Q: Which surface of the target, serine acetyltransferase from Methanosarcina, does this minibinder cover?

The target is: MSKVTIFFLNISFKLIFWYRISRYCYLKSKMTRRALVFIKYRQYLLGGNEIDYRAKLGKEIKFAHPSGVIIGAGVVIEDKVTIFQQTTFGSHGHKDEPKSYPTIKQGAIIYSGAKVIGGITVHENAVIGANSVVLIDVPKNSTAVGIPAKIIE

The starting binder is: SNEFAHISKAGKERMGKFFGDFFEYAIEEGYSDTEIWQILYNMQDWGLPMTDYQKDVLAELSRKLEAEQ

A model of the two together, with the target as the first chain:
């Protein structure tokens, strides 16, 4: 196998590939519920990941270690975001709030174990520390850490 | 592994069209060279029918991506 082939067979690129197919099917092609379940199983078999086909993922998303990543239906992740293992992007479940899923802006880095919950925005190039529970907006170029996360720079 | 090893010739034609359409969608949406390459590489690896254009794009992207390493 060529160096290019070996480089692109890693689990990170396969996870993105299956998400892109699921998204395409959701937007442009009609697929049965069984096909969507099959695609969900492929993501799960790659490392216990679940990326909802309704989520909007931008270009050049990097899954540094694609294991245990959960991305909910209303999540928006912009270009060049880096996502580490065991991270969760989800709703707080409050139906009376106008925005319940987070938006992750371009270039942000979400370290392992972080939970980003609710209708908040993690702004451009922000850094979310490992194992943090982020329930507030995080300004661009800043770092948030802790449980609950606080801005530290 | 070959996801489509056990489907009929007609099934491979349908999947070839599906992934060919997906390739066109990916071009229109501005997917990265890596992502476009992955679509076409998978089509080839799965033994799905490919147009000459798709084969040429796969070859060109393979060269470009290797040169960038």
């Amino acid at each position: 196998m060529s160096k290019v082939t070996i480089f692109f067979l890693n689990i990170s690129f396969k996870l993105i590939f299956w998400y892109r197919i699921s998204r395409y099917c959701y937007l442009k092609s009609k697929m049965t519920r069984r096909a969507l379940v099959f695609i969900k199983y492929r993501q799960y078999l790659l490392g216990g990941n679940e990326i909802d086909y309704r989520a909007k993922l931008g270009k050049e998303i990097k899954f540094a270690h694609p294991s245990g990543v959960i991305i909910g239906a209303g999540v928006v992740i912009e270009d060049k975001v880096t996502i580490f293992q065991q991270t969760t992007f989800g709703s707080h479940g409050h139906k009376d709030e106008p925005k319940s899923y987070p938006t992750i802006k371009q270039g942000a880095i979400i370290y392992s174990g972080a939970k980003v919950i609710g209708g908040i925005t993690v702004h451009e190039n922000a850094v979310i520390g490992a194992n943090s529970v982020v329930l507030i907006d995080v300004p661009k170029n800043s770092t948030a850490v802790g449980i609950p996360a606080k801005i530290i720079e | 592994s070959n996801e489509f090893a056990h489907i009929s010739k007609a099934g491979k034609e349908r999947m070839g069209k599906f992934f060919g359409d997906f390739f066109e969608y990916a071009i229109e949406e501005g997917y990265s060279d890596t992502e476009i390459w992955q679509i076409l590489y998978n089509m080839q690896d799965w033994g799905l029918p490919m147009t000459d254009y798709q084969k040429d794009v796969l070859a060109e992207l393979s060269r470009k991506l290797e040169a960038e390493q």

A: It covers a largely helical patch where the target's Phe13, Phe17, Ile21 and Tyr24 offer hydrophobic surface beside charged Arg20. All structures and binding outcomes here are computed, not measured. Each design is compared with the baseline, the best so far.

Q: Is changing the binder's Phe22 to Glu favourable for binding?

A: It is predicted to be very unfavourable. Phe22, in helix 1, rests against the target's Arg20, Ile21 and Tyr24, and the variant has no reliable bound arrangement. Burying a carboxylate there is probably costly.

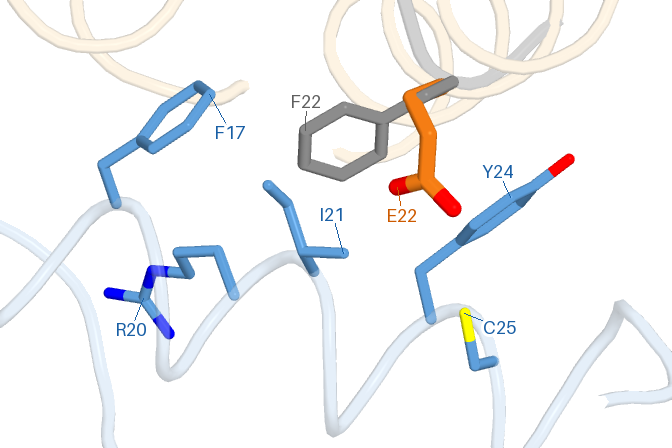
Phe22 to Glu is overlaid on the baseline pose, with the old side chain gray, the new one orange, and target residues including Arg20, Ile21 and Tyr24 blue. These views use one predicted model apiece and draw its polar contacts as dashes; the text counts only contacts that most of the models share.

Q: Could Asp21 to Glu, Phe22 to Glu and Tyr25 to Lys weaken the interaction?

A: Yes, severely, by prediction, leaving the binder's placement uncertain. Asp21 only grazes the target's Tyr24, while Tyr25 lies against target Tyr24 and Lys28. The Phe22 edit alone could account for the loss.

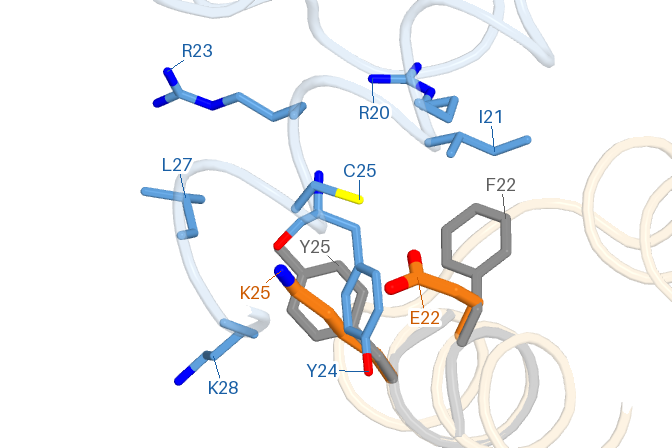
Phe22 to Glu and Tyr25 to Lys are overlaid on the baseline pose near target Ile21, Tyr24 and Lys28.

Q: Does the Glu35 to Lys variant lose affinity?

A: Yes, predicted affinity falls sharply, and no dependable pose emerges. Glu35, in helix 2, touches the target's Ile16 and forms a salt bridge with its Arg20. Lysine would plausibly repel that arginine.

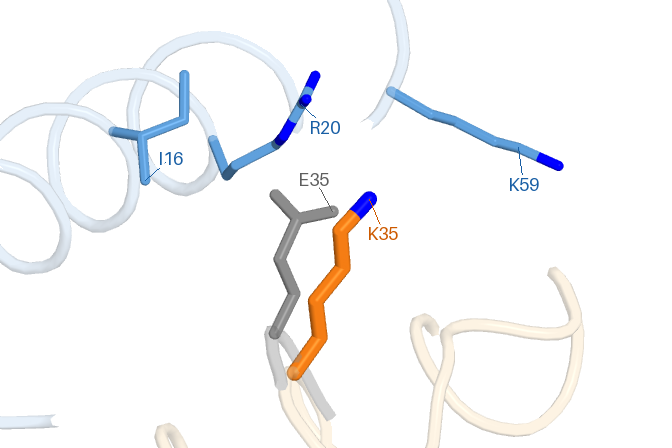
Glu35 to Lys is shown with target Ile16, Arg20 and Lys59.

Q: Does Gln69 to Ser make the binder hold on more tightly?

A: Seemingly not; its modelled grip stays similar. This terminal glutamine only brushes the target's Lys3, Val4 and Phe7, so serine, with no lasting contact, probably gives up little.

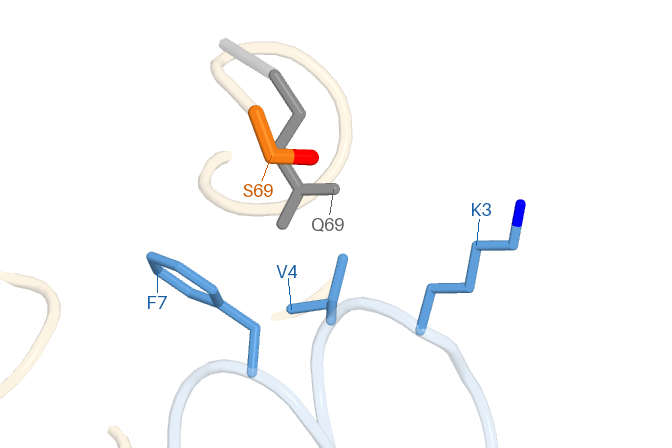
Gln69 to Ser is shown with target Lys3, Val4 and Phe7.

Q: Is the Trp46 to Tyr design a stronger binder than the baseline?

A: No, it is predicted to be weaker. Trp46, in helix 2, leans on the target's Phe17, which the smaller tyrosine apparently cannot reach consistently. The binder's Glu35 also loses contact with target Ile16.

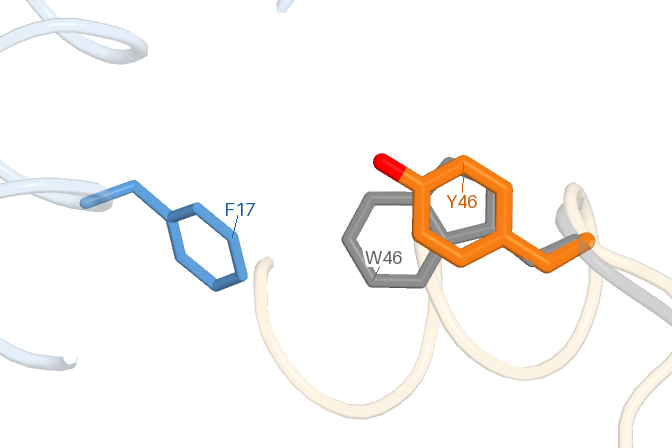
Trp46 to Tyr is shown with target Phe17.

Q: Could Glu3 to Gln, Glu35 to Tyr and Leu65 to Phe boost binding?

A: No, they are expected to reduce it greatly. Gln3 loses the salt bridge to target Arg42, Tyr35 trades the one to Arg20 for contact with target Phe13, and Phe65 leaves target Phe8. The lost charge pairs may matter, but the effects cannot be separated.

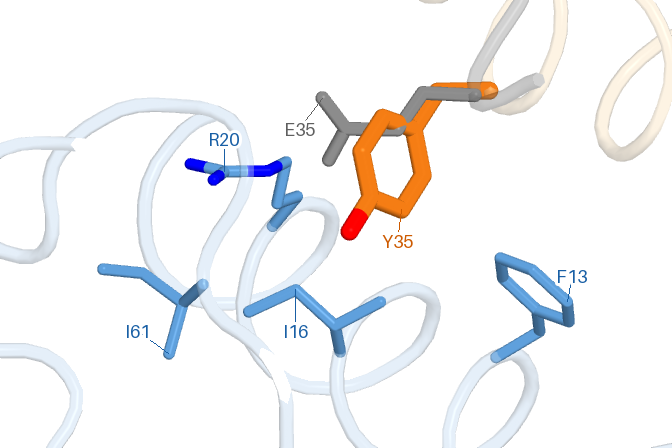
Glu35 to Tyr is shown with target Phe13, Ile16 and Arg20.

Q: Are Phe18 to Tyr, Phe22 to Leu and Gly30 to Trp favourable together?

A: They are strongly unfavourable in the prediction, with no trustworthy pose. Both phenylalanines normally cover the target's Ile21 and Tyr24, while Gly30 skims its Lys59. Disturbed ring packing or a crowded loop could be responsible.

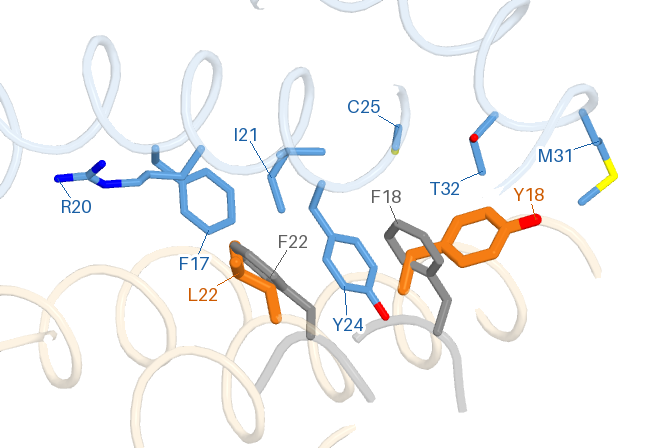
Phe22 to Leu and Phe18 to Tyr are shown with target Ile21, Tyr24 and Cys25.

Q: Could Phe18 to Gln with Phe22 to Glu weaken the interaction?

A: Yes, computed binding drops steeply, and the binder cannot be placed reliably. Two polar side chains presumably make poor substitutes for the rings over target Ile21 and Tyr24.

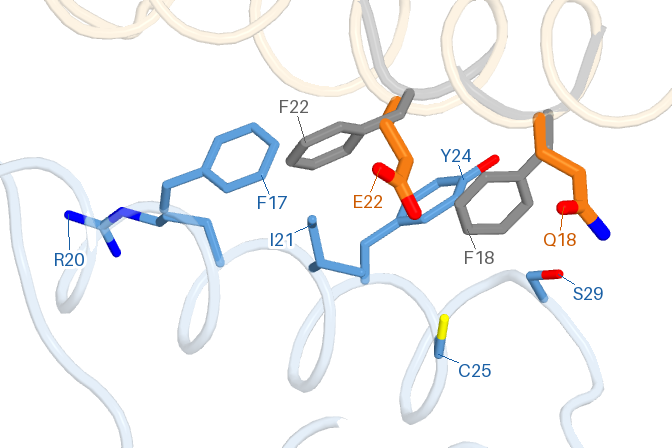
Phe22 to Glu and Phe18 to Gln are overlaid on the baseline pose near target Ile21 and Tyr24.

Q: Does the Gly30 to Asp variant lose affinity?

A: No, it gains predicted affinity and becomes the baseline. Where glycine hardly meets the target's Lys59, this loop aspartate makes a salt bridge and a backbone hydrogen bond with it. Complementary charge likely helps.

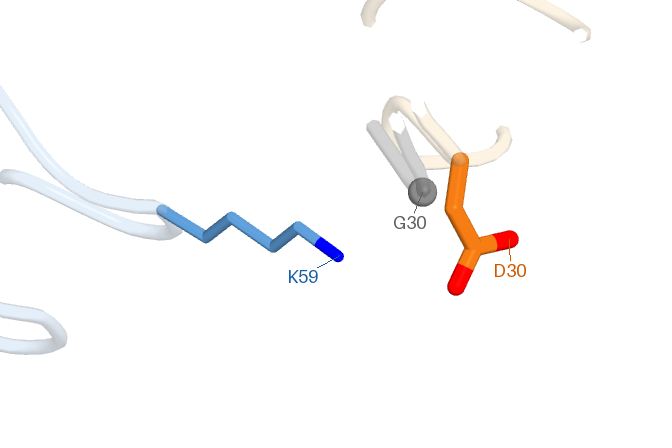
Gly30 to Asp is shown with target Lys59.

Q: Do Phe22 to Tyr and Tyr25 to His tighten that baseline's hold?

A: Seemingly not; the modelled grip loosens. Tyr22 keeps the same partners, but the smaller His25 loses target Lys28, and the binder's Asp30 loses its salt bridge. Either edit could contribute.

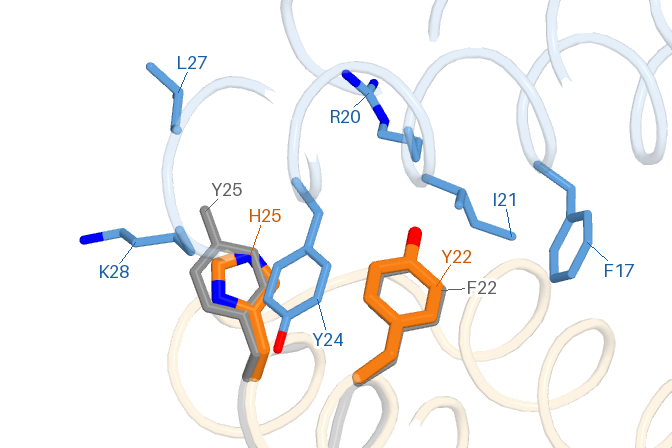
Phe22 to Tyr and Tyr25 to His are shown with target Ile21, Tyr24 and Lys28.

Q: Is the design with Tyr25 to Trp and Asp45 to Asn a stronger binder?

A: Yes, it is predicted to be stronger, and both edits join the baseline. Trp25 still meets target Tyr24 and Lys28, while position 45 in helix 2 has no stable contact either way. Elsewhere, the binder's Glu3 gains packing with target Arg42, Phe18 reaches target Lys30, and Glu29 makes a backbone hydrogen bond to target Lys59. The broader ring may settle helix 1, though neither edit is tested alone.

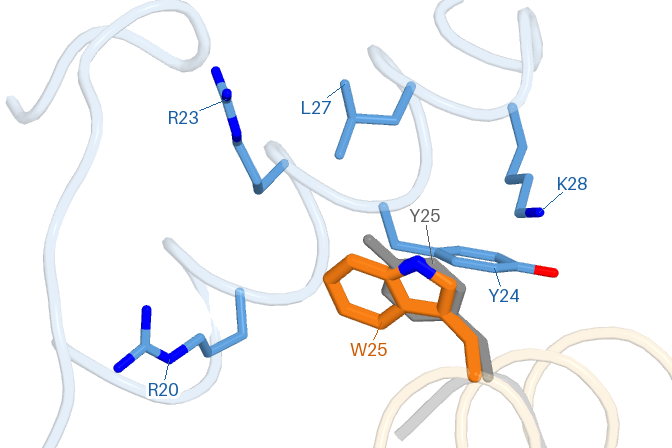
Tyr25 to Trp is shown with target Tyr24, Leu27 and Lys28.

Q: Could Phe18 to Leu, Phe22 to Leu and Glu66 to Asp boost binding?

A: No, predicted binding is far poorer, with no convincing pose. Leucine is hydrophobic but may lack the flat face that suits target Ile21 and Tyr24. Shortening Glu66, which touches target Val4 from helix 3, could also contribute.

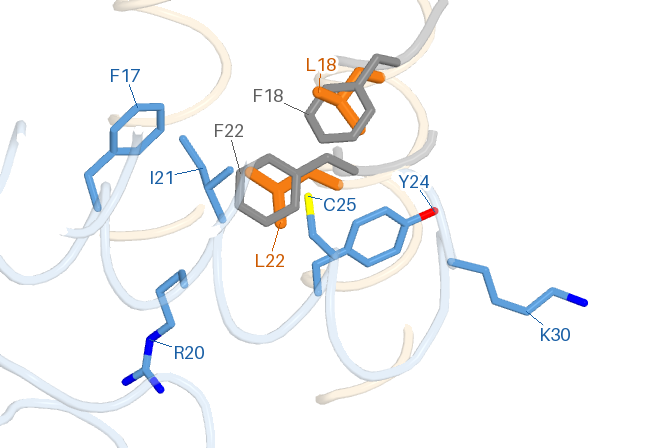
Phe22 to Leu and Phe18 to Leu are shown with target Ile21, Tyr24 and Cys25.

Q: Is Phe18 to His with Gln69 to Asn favourable or unfavourable?

A: Unfavourable, as modelled. Phe18 contacts target Ile21, Tyr24, Cys25 and Lys30, whereas the more polar histidine merely grazes Tyr24. Asn69 lets go of target Val4. New contacts, including a salt bridge from binder Asp21 to target Lys30, apparently fail to compensate.

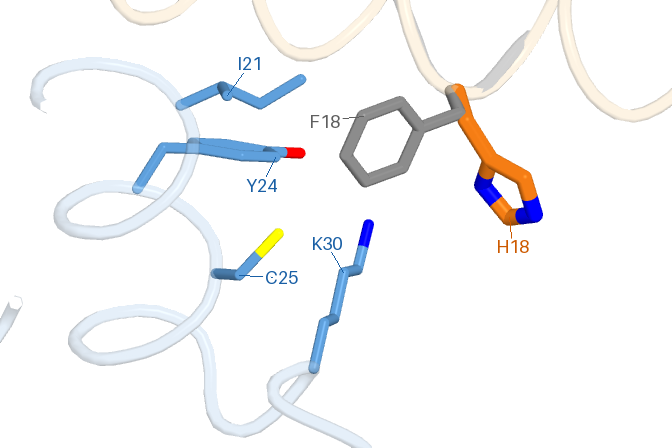
Phe18 to His is shown with target Ile21, Tyr24, Cys25 and Lys30.

Q: Could Thr34 to Val and Glu66 to Tyr weaken the interaction?

A: Unlikely; it is expected to stay similar, so the baseline stands. Val34, in helix 2, keeps target Phe13 but loses Phe8, and Tyr66 leaves target Val4. Those lost contacts seem dispensable.

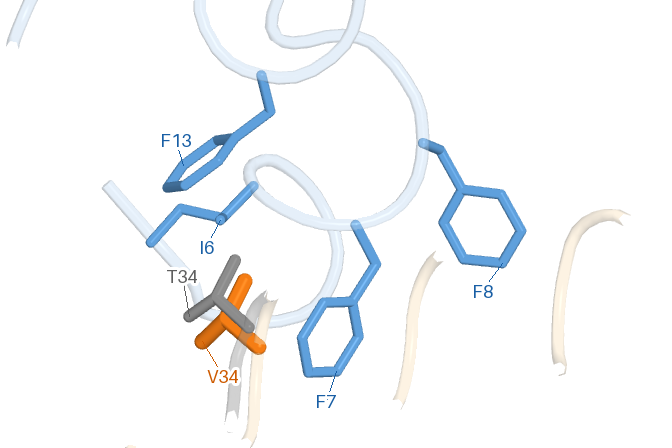
Thr34 to Val is shown with target Phe8 and Phe13.

Q: Does the design with Asp30 to Trp, Glu35 to Trp and Trp37 to Leu lose affinity?

A: Yes, the predicted loss is large. Trp30 lies against target Arg20 and Lys59, Trp35 against target Ile16 and Phe17, and Leu37 shifts from target Thr5 and Phe8 to Phe7. The Arg20 salt bridge and the backbone hydrogen bonds to Lys59 disappear, suggesting that added bulk cannot replace them.

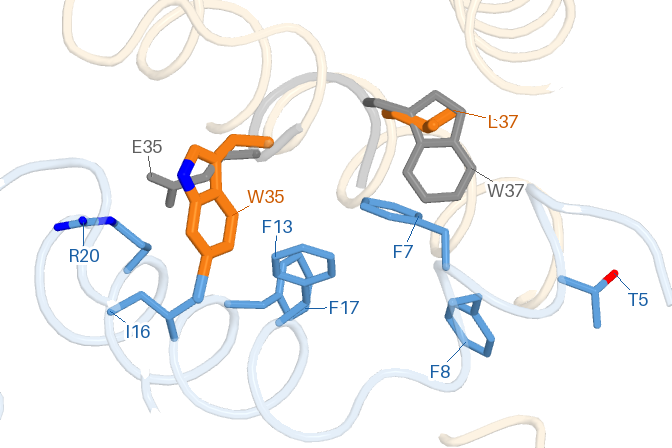
Glu35 to Trp and Trp37 to Leu are shown with target Phe7, Ile16, Phe17 and Arg20.

Q: Do Glu3 to Met, Thr34 to Tyr and Leu65 to Arg give a tighter hold?

A: Yes, by prediction, and all three are kept. Met3, in a loop, exchanges the salt bridge with target Arg42 for packing against target Trp18 and Phe38, rings that suit a flexible nonpolar chain. Tyr34 retains target Phe13, while binder positions 34, 37 and 65 all lose target Phe8. The methionine contacts may explain the gain, but no edit is isolated.

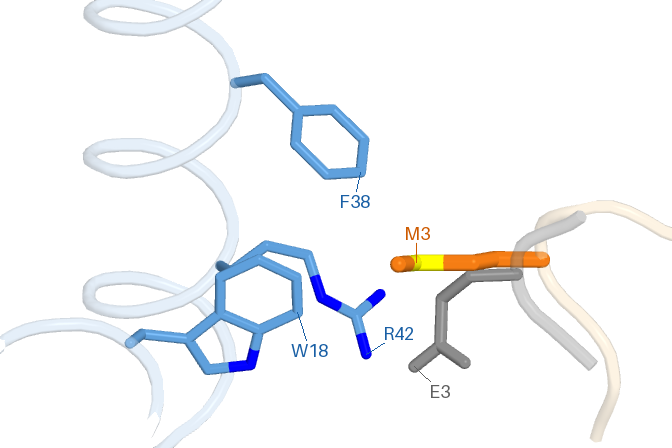
Glu3 to Met is shown with target Trp18, Phe38 and Arg42.

Q: Which design is best overall?

A: That one, which is predicted to bind far better than the start. It carries Glu3 to Met, Tyr25 to Trp, Gly30 to Asp, Thr34 to Tyr, Asp45 to Asn and Leu65 to Arg.

Its sequence is: SNMFAHISKAGKERMGKFFGDFFEWAIEEDYSDYEIWQILYNMQNWGLPMTDYQKDVLAELSRKREAEQ

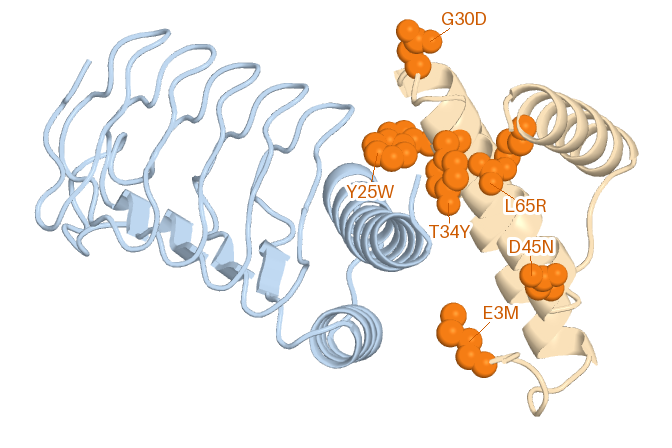
The final complex has the target in pale blue and the binder in pale orange, with edited side chains as orange spheres.

Q: What does this target want from a binder?

A: The predictions favour an aromatic core with acidic partners alongside. The binder's Phe18, Phe19, Phe22 and Trp25 cover the target's Ile21 and Tyr24 patch, while its Gln38, Ile39, Asn42 and Trp46 surround target Phe17. Glu35 pairs with target Arg20, and Asp30, the only edit shown to help alone, ends with a backbone hydrogen bond to target Lys59. Met3, Trp25 and Tyr34 are supported only in combination with other edits.

The predictions argue against polar or aliphatic replacements for the rings at binder positions 18 and 22, against removing the acid at 35, and against shrinking Trp46. Contacts from binder positions 65, 66 and 69 appear much less important.